The target, a cytoplasmic protein from Actinoplanes: MGIHDILEGKKHWRAHVARIKALPPDYRIVYQEMQKYLFKVGPVDLVDGRLFAGILDFFEEGAAAGTGVLDLIGPDVAAFTDGLIKDSPTYADLYQQSLAKKAKEAADRPTRP

The starting design, an 89-residue minibinder: MSDIFEGMSEEEIEEYEEEIGFAIWKLMVELLDRFEERKRLRRVNREAAERIKEEDKEIFEILFELIDLLSEKKAKRYDDWLYYFLDQL

Folding the sequences together gives this model.
Amino acid sequence: MGIHDILEGKKHWRAHVARIKALPPDYRIVYQEMQKYLFKVGPVDLVDGRLFAGILDFFEEGAAAGTGVLDLIGPDVAAFTDGLIKDSPTYADLYQQSLAKKAKEAADRPTRP
Amino acid sequence: MSDIFEGMSEEEIEEYEEEIGFAIWKLMVELLDRFEERKRLRRVNREAAERIKEEDKEIFEILFELIDLLSEKKAKRYDDWLYYFLDQL
């Protein structure tokens, strides 16, 4: 990734941040907490930006309709967010799978007399 | 480009990139936690916050180098993370 790619991506990200800042306060607070949550959960297949852009599109539509954020997504923000990624492996899942594979290989190793 | 993959099977490349992806994720989580700590420290100890800021830049450079080891397709997975962290530095 070269410097030109970084600069172009920074313009894209600044536009994304501007959309977040334009949300009503309740939507903005929830989006920011969801973003931090998703970064820590680490879904492998959904970190390419389509998840965040999709959430932002959904929030903008709800805000334009005059719907409160918790009326739109329900009172359990974590449950809503988990639902968005329920079919996606996380980096922790991949790590646990690697540990289980290594443990199985050790258990299958022949014992010495 | 992805010249580091020369001579590797598709399975070897995939395993290598999964290991890099895991390392990247761990650094990203650490960097996120450090950003939150720095925000708190700015209000009570600006000198410590500035030291953490310089450390965060070094960690980000390592993160950038790890992402740069990935194929272009896989590296794009981190664009939103990368730009988020650039905005927080």
């Amino acid at each position: 990734m070269g410097i030109h790619d970084i600069l172009e991506g920074k313009k894209h990200w600044r536009a994304h941040v501007a959309r977040i800042k334009a949300l009503p306060p309740d939507y903005r607070i929830v989006y920011q907490e969801m973003q931090k949550y998703l970064f820590k959960v680490g879904p492998v297949d959904l970190v390419d930006g389509r998840l965040f852009a999709g959430i932002l599109d959904f929030f903008e539509e709800g805000a334009a309709a005059g719907t409160g954020v918790l009326d739109l997504i329900g009172p359990d923000v974590a449950a809503f967010t988990d639902g968005l990624i329920k079919d996606s492996p996380t980096y922790a899942d991949l790590y646990q799978q690697s540990l289980a594979k290594k443990a199985k290989e050790a258990a299958d190793r022949p014992t010495r007399p | 480009m992805s010249d580091i993959f020369e001579g590797m099977s598709e399975e070897e490349i995939e395993e290598y990139e999964e290991e890099i992806g895991f390392a990247i994720w761990k650094l990203m989580v650490e960097l996120l936690d450090r950003f939150e700590e720095r925000k708190r420290l700015r209000r009570v100890n600006r000198e410590a916050a500035e030291r953490i800021k310089e450390e965060d830049k070094e960690i980000f450079e390592i993160l950038f180098e790890l992402i740069d080891l990935l194929s272009e397709k896989k590296a794009k997975r981190y664009d939103d993370w990368l730009y988020y962290f650039l905005d927080q530095l």

The site on the target is mostly helical. It offers aromatic rings (Trp13, Phe39, Phe52, Tyr91, Tyr95), positive charges (including Lys36 and Lys40) and a loop bearing Asp45 and Val47. All structures here, and all verdicts on whether binding improves, suffers or holds, are computed rather than measured.

Each trial mutates the working design, the best binder so far. At first this is the starting design, which the model cannot place reliably on the target.

What do Glu36 to Val, Asp68 to Glu and Tyr84 to Ser do together?

Prediction: The variant is less likely to bind, by the model. Each of the binder's three helices is altered, but neither version docks convincingly, so contacts offer no explanation.

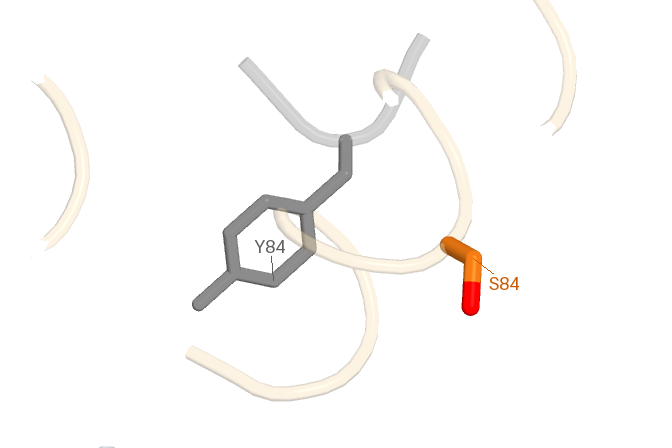
Tyr84 to Ser is overlaid with the old side chain gray and the new orange; target residues, blue in these views, are too distant to appear. These views use one predicted model apiece and draw its polar contacts as dashes; the text goes by what most predictions agree on, which may be fewer bonds.

How does the binder fare with Trp25, Tyr84 and Asp87 all changed to Leu?

Prediction: These mutations are predicted to destabilize the complex. Leucines on helices 1 and 3 leave the binder's placement uncertain, and the starting design stays.

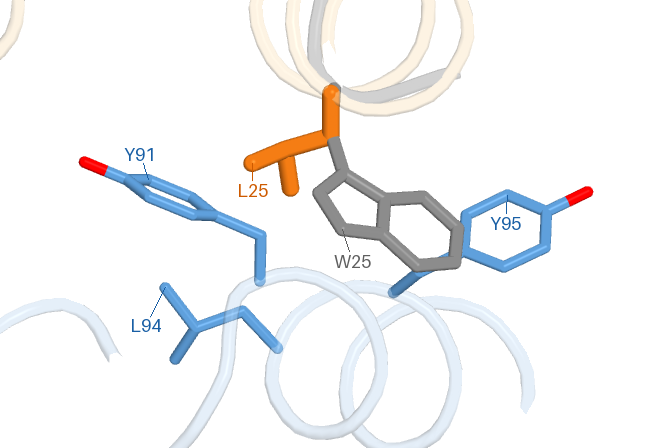
Trp25 to Leu is overlaid near target Tyr91, Leu94 and Tyr95.

What follows from Leu32 to Ile, Trp81 to Tyr and Tyr83 to Trp?

Prediction: Binding becomes far more likely, by the model, and all three mutations enter the working design. A defined interface appears. On helix 1, Ile32 rests against target Lys36 and Phe39. On helix 3, Tyr81 meets target Phe39, Leu46, Val47 and Phe52 and hydrogen bonds to the backbone of Leu46 and Gly49. Binder Trp83 covers target Ile6, Gly9, Lys10 and Trp13 and hydrogen bonds to the Ile6 backbone. Both aromatics pair nonpolar surface with a polar anchor, which plausibly helps, though no mutation earns the credit alone.

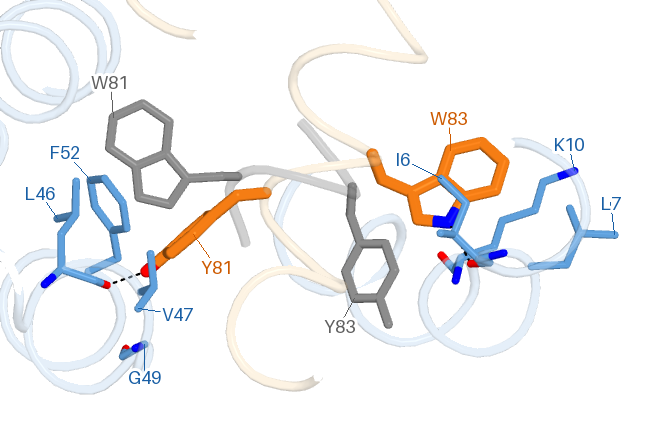
Trp81 to Tyr and Tyr83 to Trp appear with target Ile6, Lys10, Leu46, Val47 and Phe52.

What about Tyr81 to Arg with Tyr84 to Ile?

Prediction: The pair is predicted to destabilize the complex severely. The binder no longer has a reliable placement. Tyr84 lies against target Trp13 and Phe39 in the working design, so removing both rings and adding a charge probably disrupts a shared hydrophobic patch.

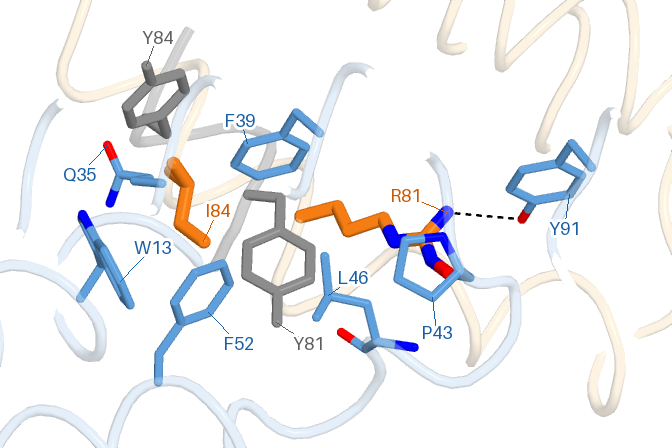
Tyr81 to Arg and Tyr84 to Ile appear with target Trp13, Phe39, Leu46 and Phe52.

How do Phe22 to Trp, Ile32 to Tyr and Tyr84 to Met play out?

Prediction: By the model, this binder is far less likely to bind. Its docking is again uncertain. All three original residues touch the target, Phe22 at the target's Tyr91 and Tyr95, so either extra bulk on helix 1 or the loss of Tyr84 could be responsible.

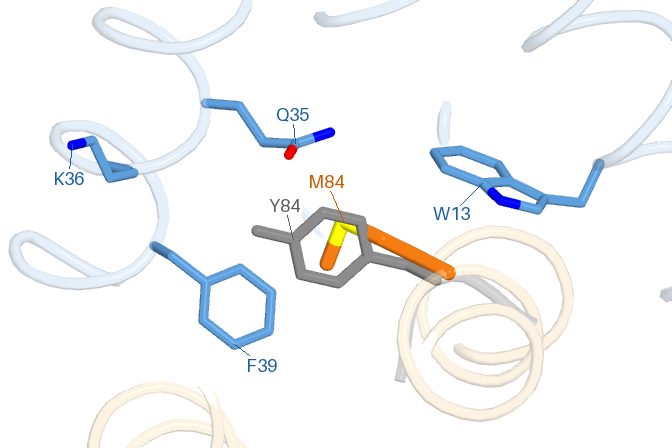
Tyr84 to Met is shown beside target Trp13, Gln35, Lys36 and Phe39.

What happens with Glu61 to Trp, Tyr78 to Leu and Trp83 to Phe?

Prediction: The complex is predicted to be destabilized. Phe83 lacks the indole NH and loses both the hydrogen bond and the packing with target Ile6. Leu78 still touches target Val47 but cannot hydrogen bond to Tyr91. These losses may outweigh a new contact between binder Trp25 and target Ala92. Position 61 makes no lasting target contact either way.

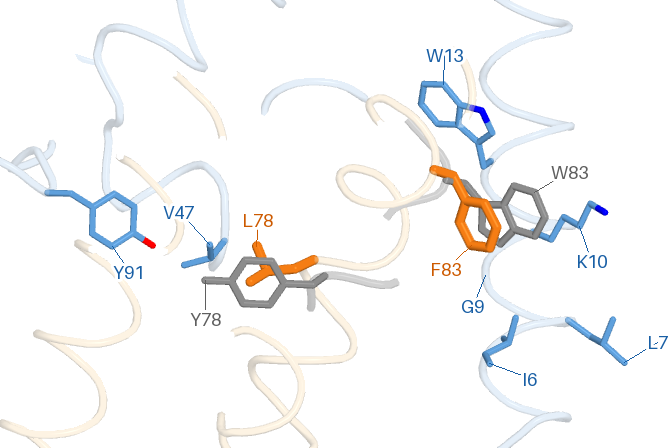
Trp83 to Phe and Tyr78 to Leu appear with target Ile6, Trp13, Val47 and Tyr91.

Where do Tyr81 to Trp and Asp87 to Met lead?

Prediction: The model finds binding less likely. Trp81 only grazes target Val47, giving up tyrosine's packing and backbone bonds, perhaps because it is too bulky. Met87 drops the hydrogen bond that Asp87 makes to target Trp13.

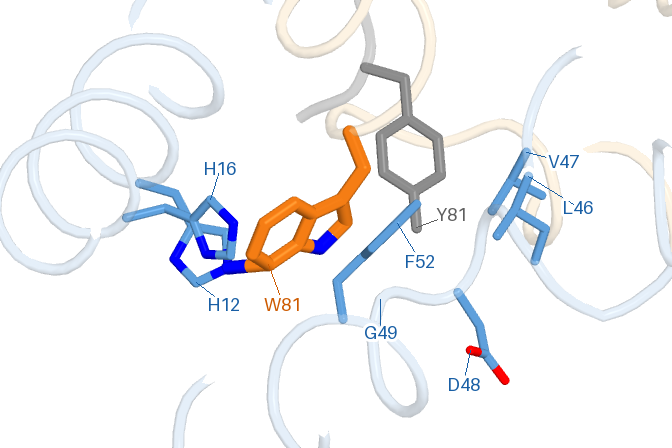
Tyr81 to Trp is shown with target Leu46, Val47, Gly49 and Phe52.

What is the effect of Gly21 to Ser and Asp80 to Leu?

Prediction: They are predicted to stabilize the complex greatly, and both are kept. Asp80 hardly reaches the target, whereas Leu80 nestles among its Trp13, Phe39, Val47 and Phe52. Ser21, like the glycine, just brushes target Tyr91. Replacing a charge with a nonpolar side chain beside this hydrophobic cluster is the likelier cause, although neighboring contacts also rearrange.

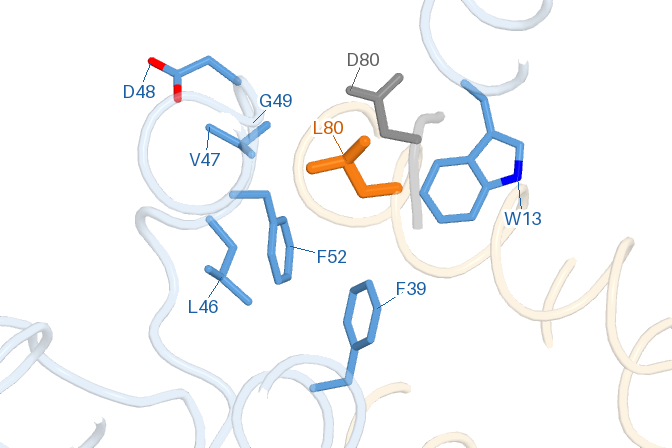
Asp80 to Leu is overlaid near target Trp13, Phe39, Val47 and Phe52.

How does the complex respond to Asp33 to Gln and Trp83 to Tyr?

Prediction: Binding is much less likely, by the model. Neutral Gln33 forfeits the salt bridge to target Lys40, and the smaller Tyr83 retains target Gly9 and Trp13 but loses Lys10. Either loss could matter.

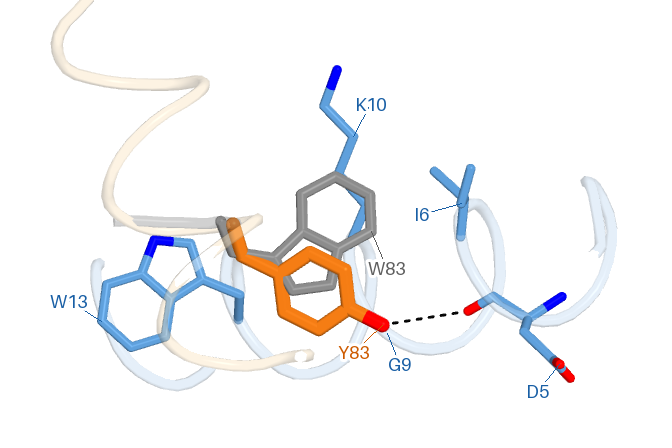
Trp83 to Tyr is shown with target Ile6, Gly9, Lys10 and Trp13.

What comes of Phe22 to Ile and Tyr81 to Val?

Prediction: The pair is predicted to stabilize the complex and joins the working design. Ile22 contacts target Leu94 and Tyr95 instead of Ala92 and Tyr95. Val81 packs against target Phe39 and Val47, giving up the hydrogen bond that Tyr81 by now makes to the Phe39 backbone.

The binder also shifts. Its Trp25 gains a bond to that same backbone, and its Trp25 and Lys26 both reach target Tyr95, while salt bridges to target Lys101 and Lys102 disappear. Smaller side chains may let the helices settle into a better overall fit.

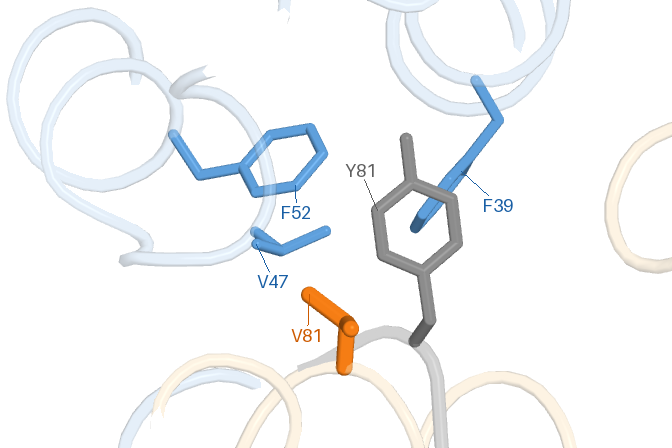
Tyr81 to Val is overlaid near target Phe39, Val47 and Phe52.

What if Tyr78 and Tyr84 both change to Phe?

Prediction: A large destabilization is predicted. Only two hydroxyls go, yet Phe78 moves from target Val47 to Tyr91, while Phe84 stays on target Trp13 and Phe39. The damage may be indirect: binder Trp25 loses its bond to the target's Phe39 backbone, and binder Arg77 its salt bridge to target Asp45.

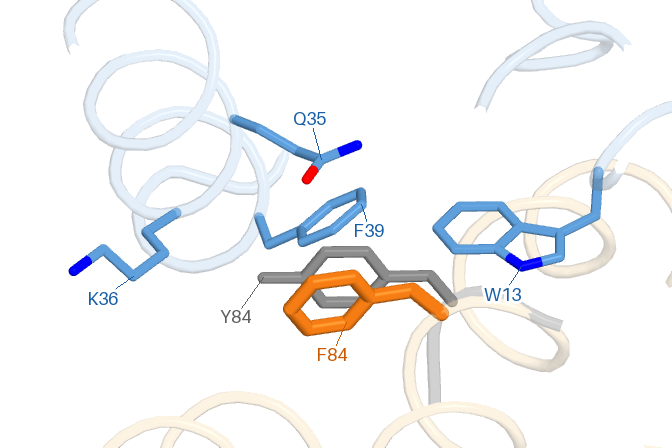
Tyr84 to Phe is shown beside target Trp13, Gln35, Lys36 and Phe39.

What do Glu36 to Asp and Glu72 to Asp bring?

Prediction: The variant is about as likely to bind, by the model, and is not adopted. Asp36 loses some packing but preserves the salt bridge to target Lys36, suggesting that charge matters more than length here. Position 72 has no steady partner on the target.

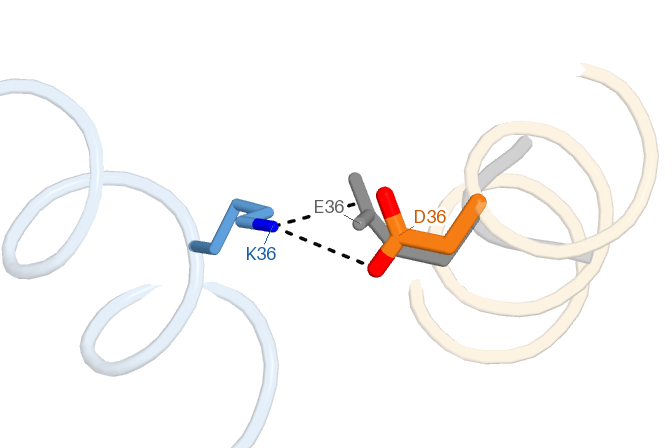
Glu36 to Asp is shown with target Lys36.

How about Glu72 to Asp, Tyr84 to Trp and Gln88 to Asn?

Prediction: Together they are predicted to destabilize the complex strongly. Trp84 stays on target Trp13 and Phe39 and adds a hydrogen bond to Gln35, while positions 72 and 88 make no persistent target contact. Binder Phe85 loses target Phe39, and binder Leu80 trades target His12 for His16, but these changes do not clearly explain so large a drop.

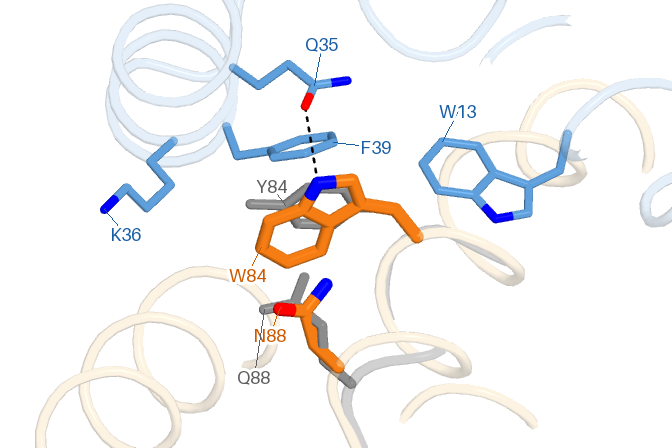
Tyr84 to Trp and Gln88 to Asn appear with target Trp13, Gln35 and Phe39.

And Lys26 to Arg with Tyr84 to Trp?

Prediction: Predicted stability is essentially unchanged, and the working design stands. Arg26 adds a hydrogen bond to target Tyr95, and Trp84 reaches target Lys36 as well as Trp13 and Phe39. Tryptophan can thus be accommodated in this combination, but the extra contacts bring no clear benefit.

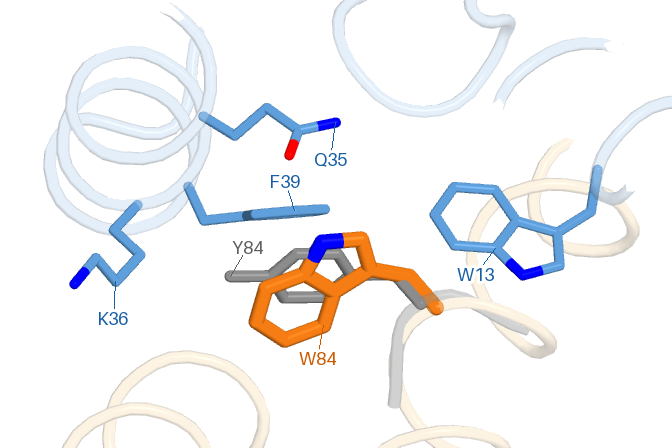
Tyr84 to Trp is shown beside target Trp13, Gln35, Lys36 and Phe39.

What results from Trp25 to His, Phe64 to Leu and Tyr84 to Trp?

Prediction: The model rates this variant far less likely to bind. His25 retains hydrogen bonds to the backbone of target Phe39 and Lys40 but loses packing against Lys40, Ala92 and Tyr95, suggesting that tryptophan's broad surface matters. Other causes are possible: Leu64 loses a faint contact with target Ile6, and binder Arg77 and Trp83 lose their bonds to the target backbone.

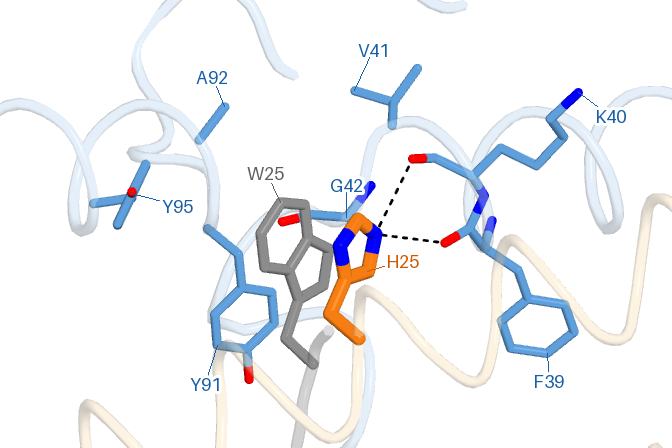
Trp25 to His is shown with target Phe39, Lys40, Tyr91 and Tyr95.

How do Arg77 to Asp, Val81 to Ile and Tyr84 to Asn fare?

Prediction: They are predicted to destabilize the complex sharply. Asp77 loses arginine's salt bridge to target Asp45 and its bond to the Val44 backbone, and sits against target Asp48, where like charges probably repel. Asn84 hydrogen bonds to target Gln35 but lets go of Phe39. Ile81 keeps valine's partners.

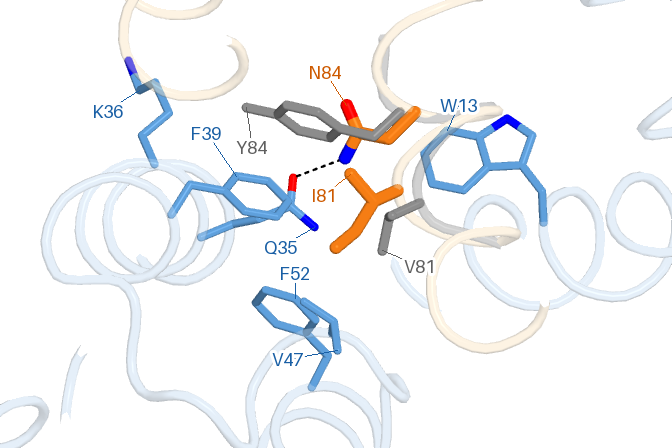
Tyr84 to Asn and Val81 to Ile appear with target Trp13, Gln35, Phe39 and Val47.

What happens with Trp25 to Val and Asp79 to Tyr?

Prediction: Binding is far less likely, by the model. No dependable placement remains. Valine can supply neither tryptophan's side-chain hydrogen bonding nor its reach across target Lys40, Tyr91, Ala92 and Tyr95. That seems the main loss, since Asp79 only skims target Asp5 and Gly9, though its bulkier replacement could also interfere.

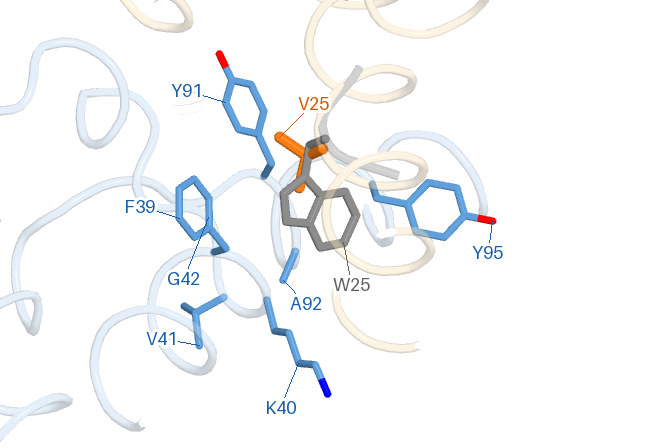
Trp25 to Val is overlaid near target Phe39, Lys40, Tyr91 and Tyr95.

The best design carries Gly21 to Ser, Phe22 to Ile, Leu32 to Ile, Asp80 to Leu, Trp81 to Val (by way of Tyr) and Tyr83 to Trp. By the model, it is far more likely to bind than the starting design.

Its sequence: MSDIFEGMSEEEIEEYEEEISIAIWKLMVELIDRFEERKRLRRVNREAAERIKEEDKEIFEILFELIDLLSEKKAKRYDLVLWYFLDQL

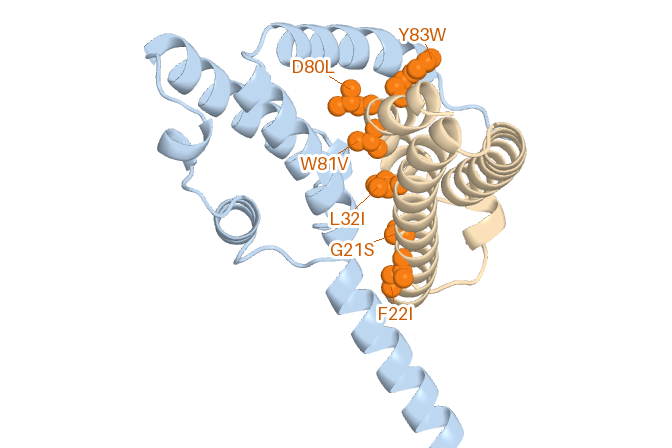
The whole final complex shows the target in pale blue, the binder in pale orange and side chains that differ from the start as orange spheres.

The predictions favor a binder that grips this target with helices 1 and 3, meeting around the target's Phe39. On helix 1, they favor Trp25 for its combination of broad packing and hydrogen bonds to the target backbone. Branched nonpolar side chains suit positions 22 and 32, and acids at 33 and 36 complement target Lys40 and Lys36.

On helix 3, they favor Arg77 facing the target's acidic loop, Tyr78 on target Val47, and aliphatic Leu80 and Val81 against the patch formed by target Trp13, Phe39 and Val47. Binder Trp83 anchors to target Ile6, and binder Asp87 hydrogen bonds to target Trp13. Position 84 is best left as Tyr, with Trp tolerated in only one combination.

Although every mutation is tested alongside others, the predictions argue against shrinking Trp25 or Trp83, placing a charge at 80 or 81, putting Trp at 81, removing the ring at 84, stripping the hydroxyls from both Tyr78 and Tyr84, or giving up the salt bridges at 33 and 77.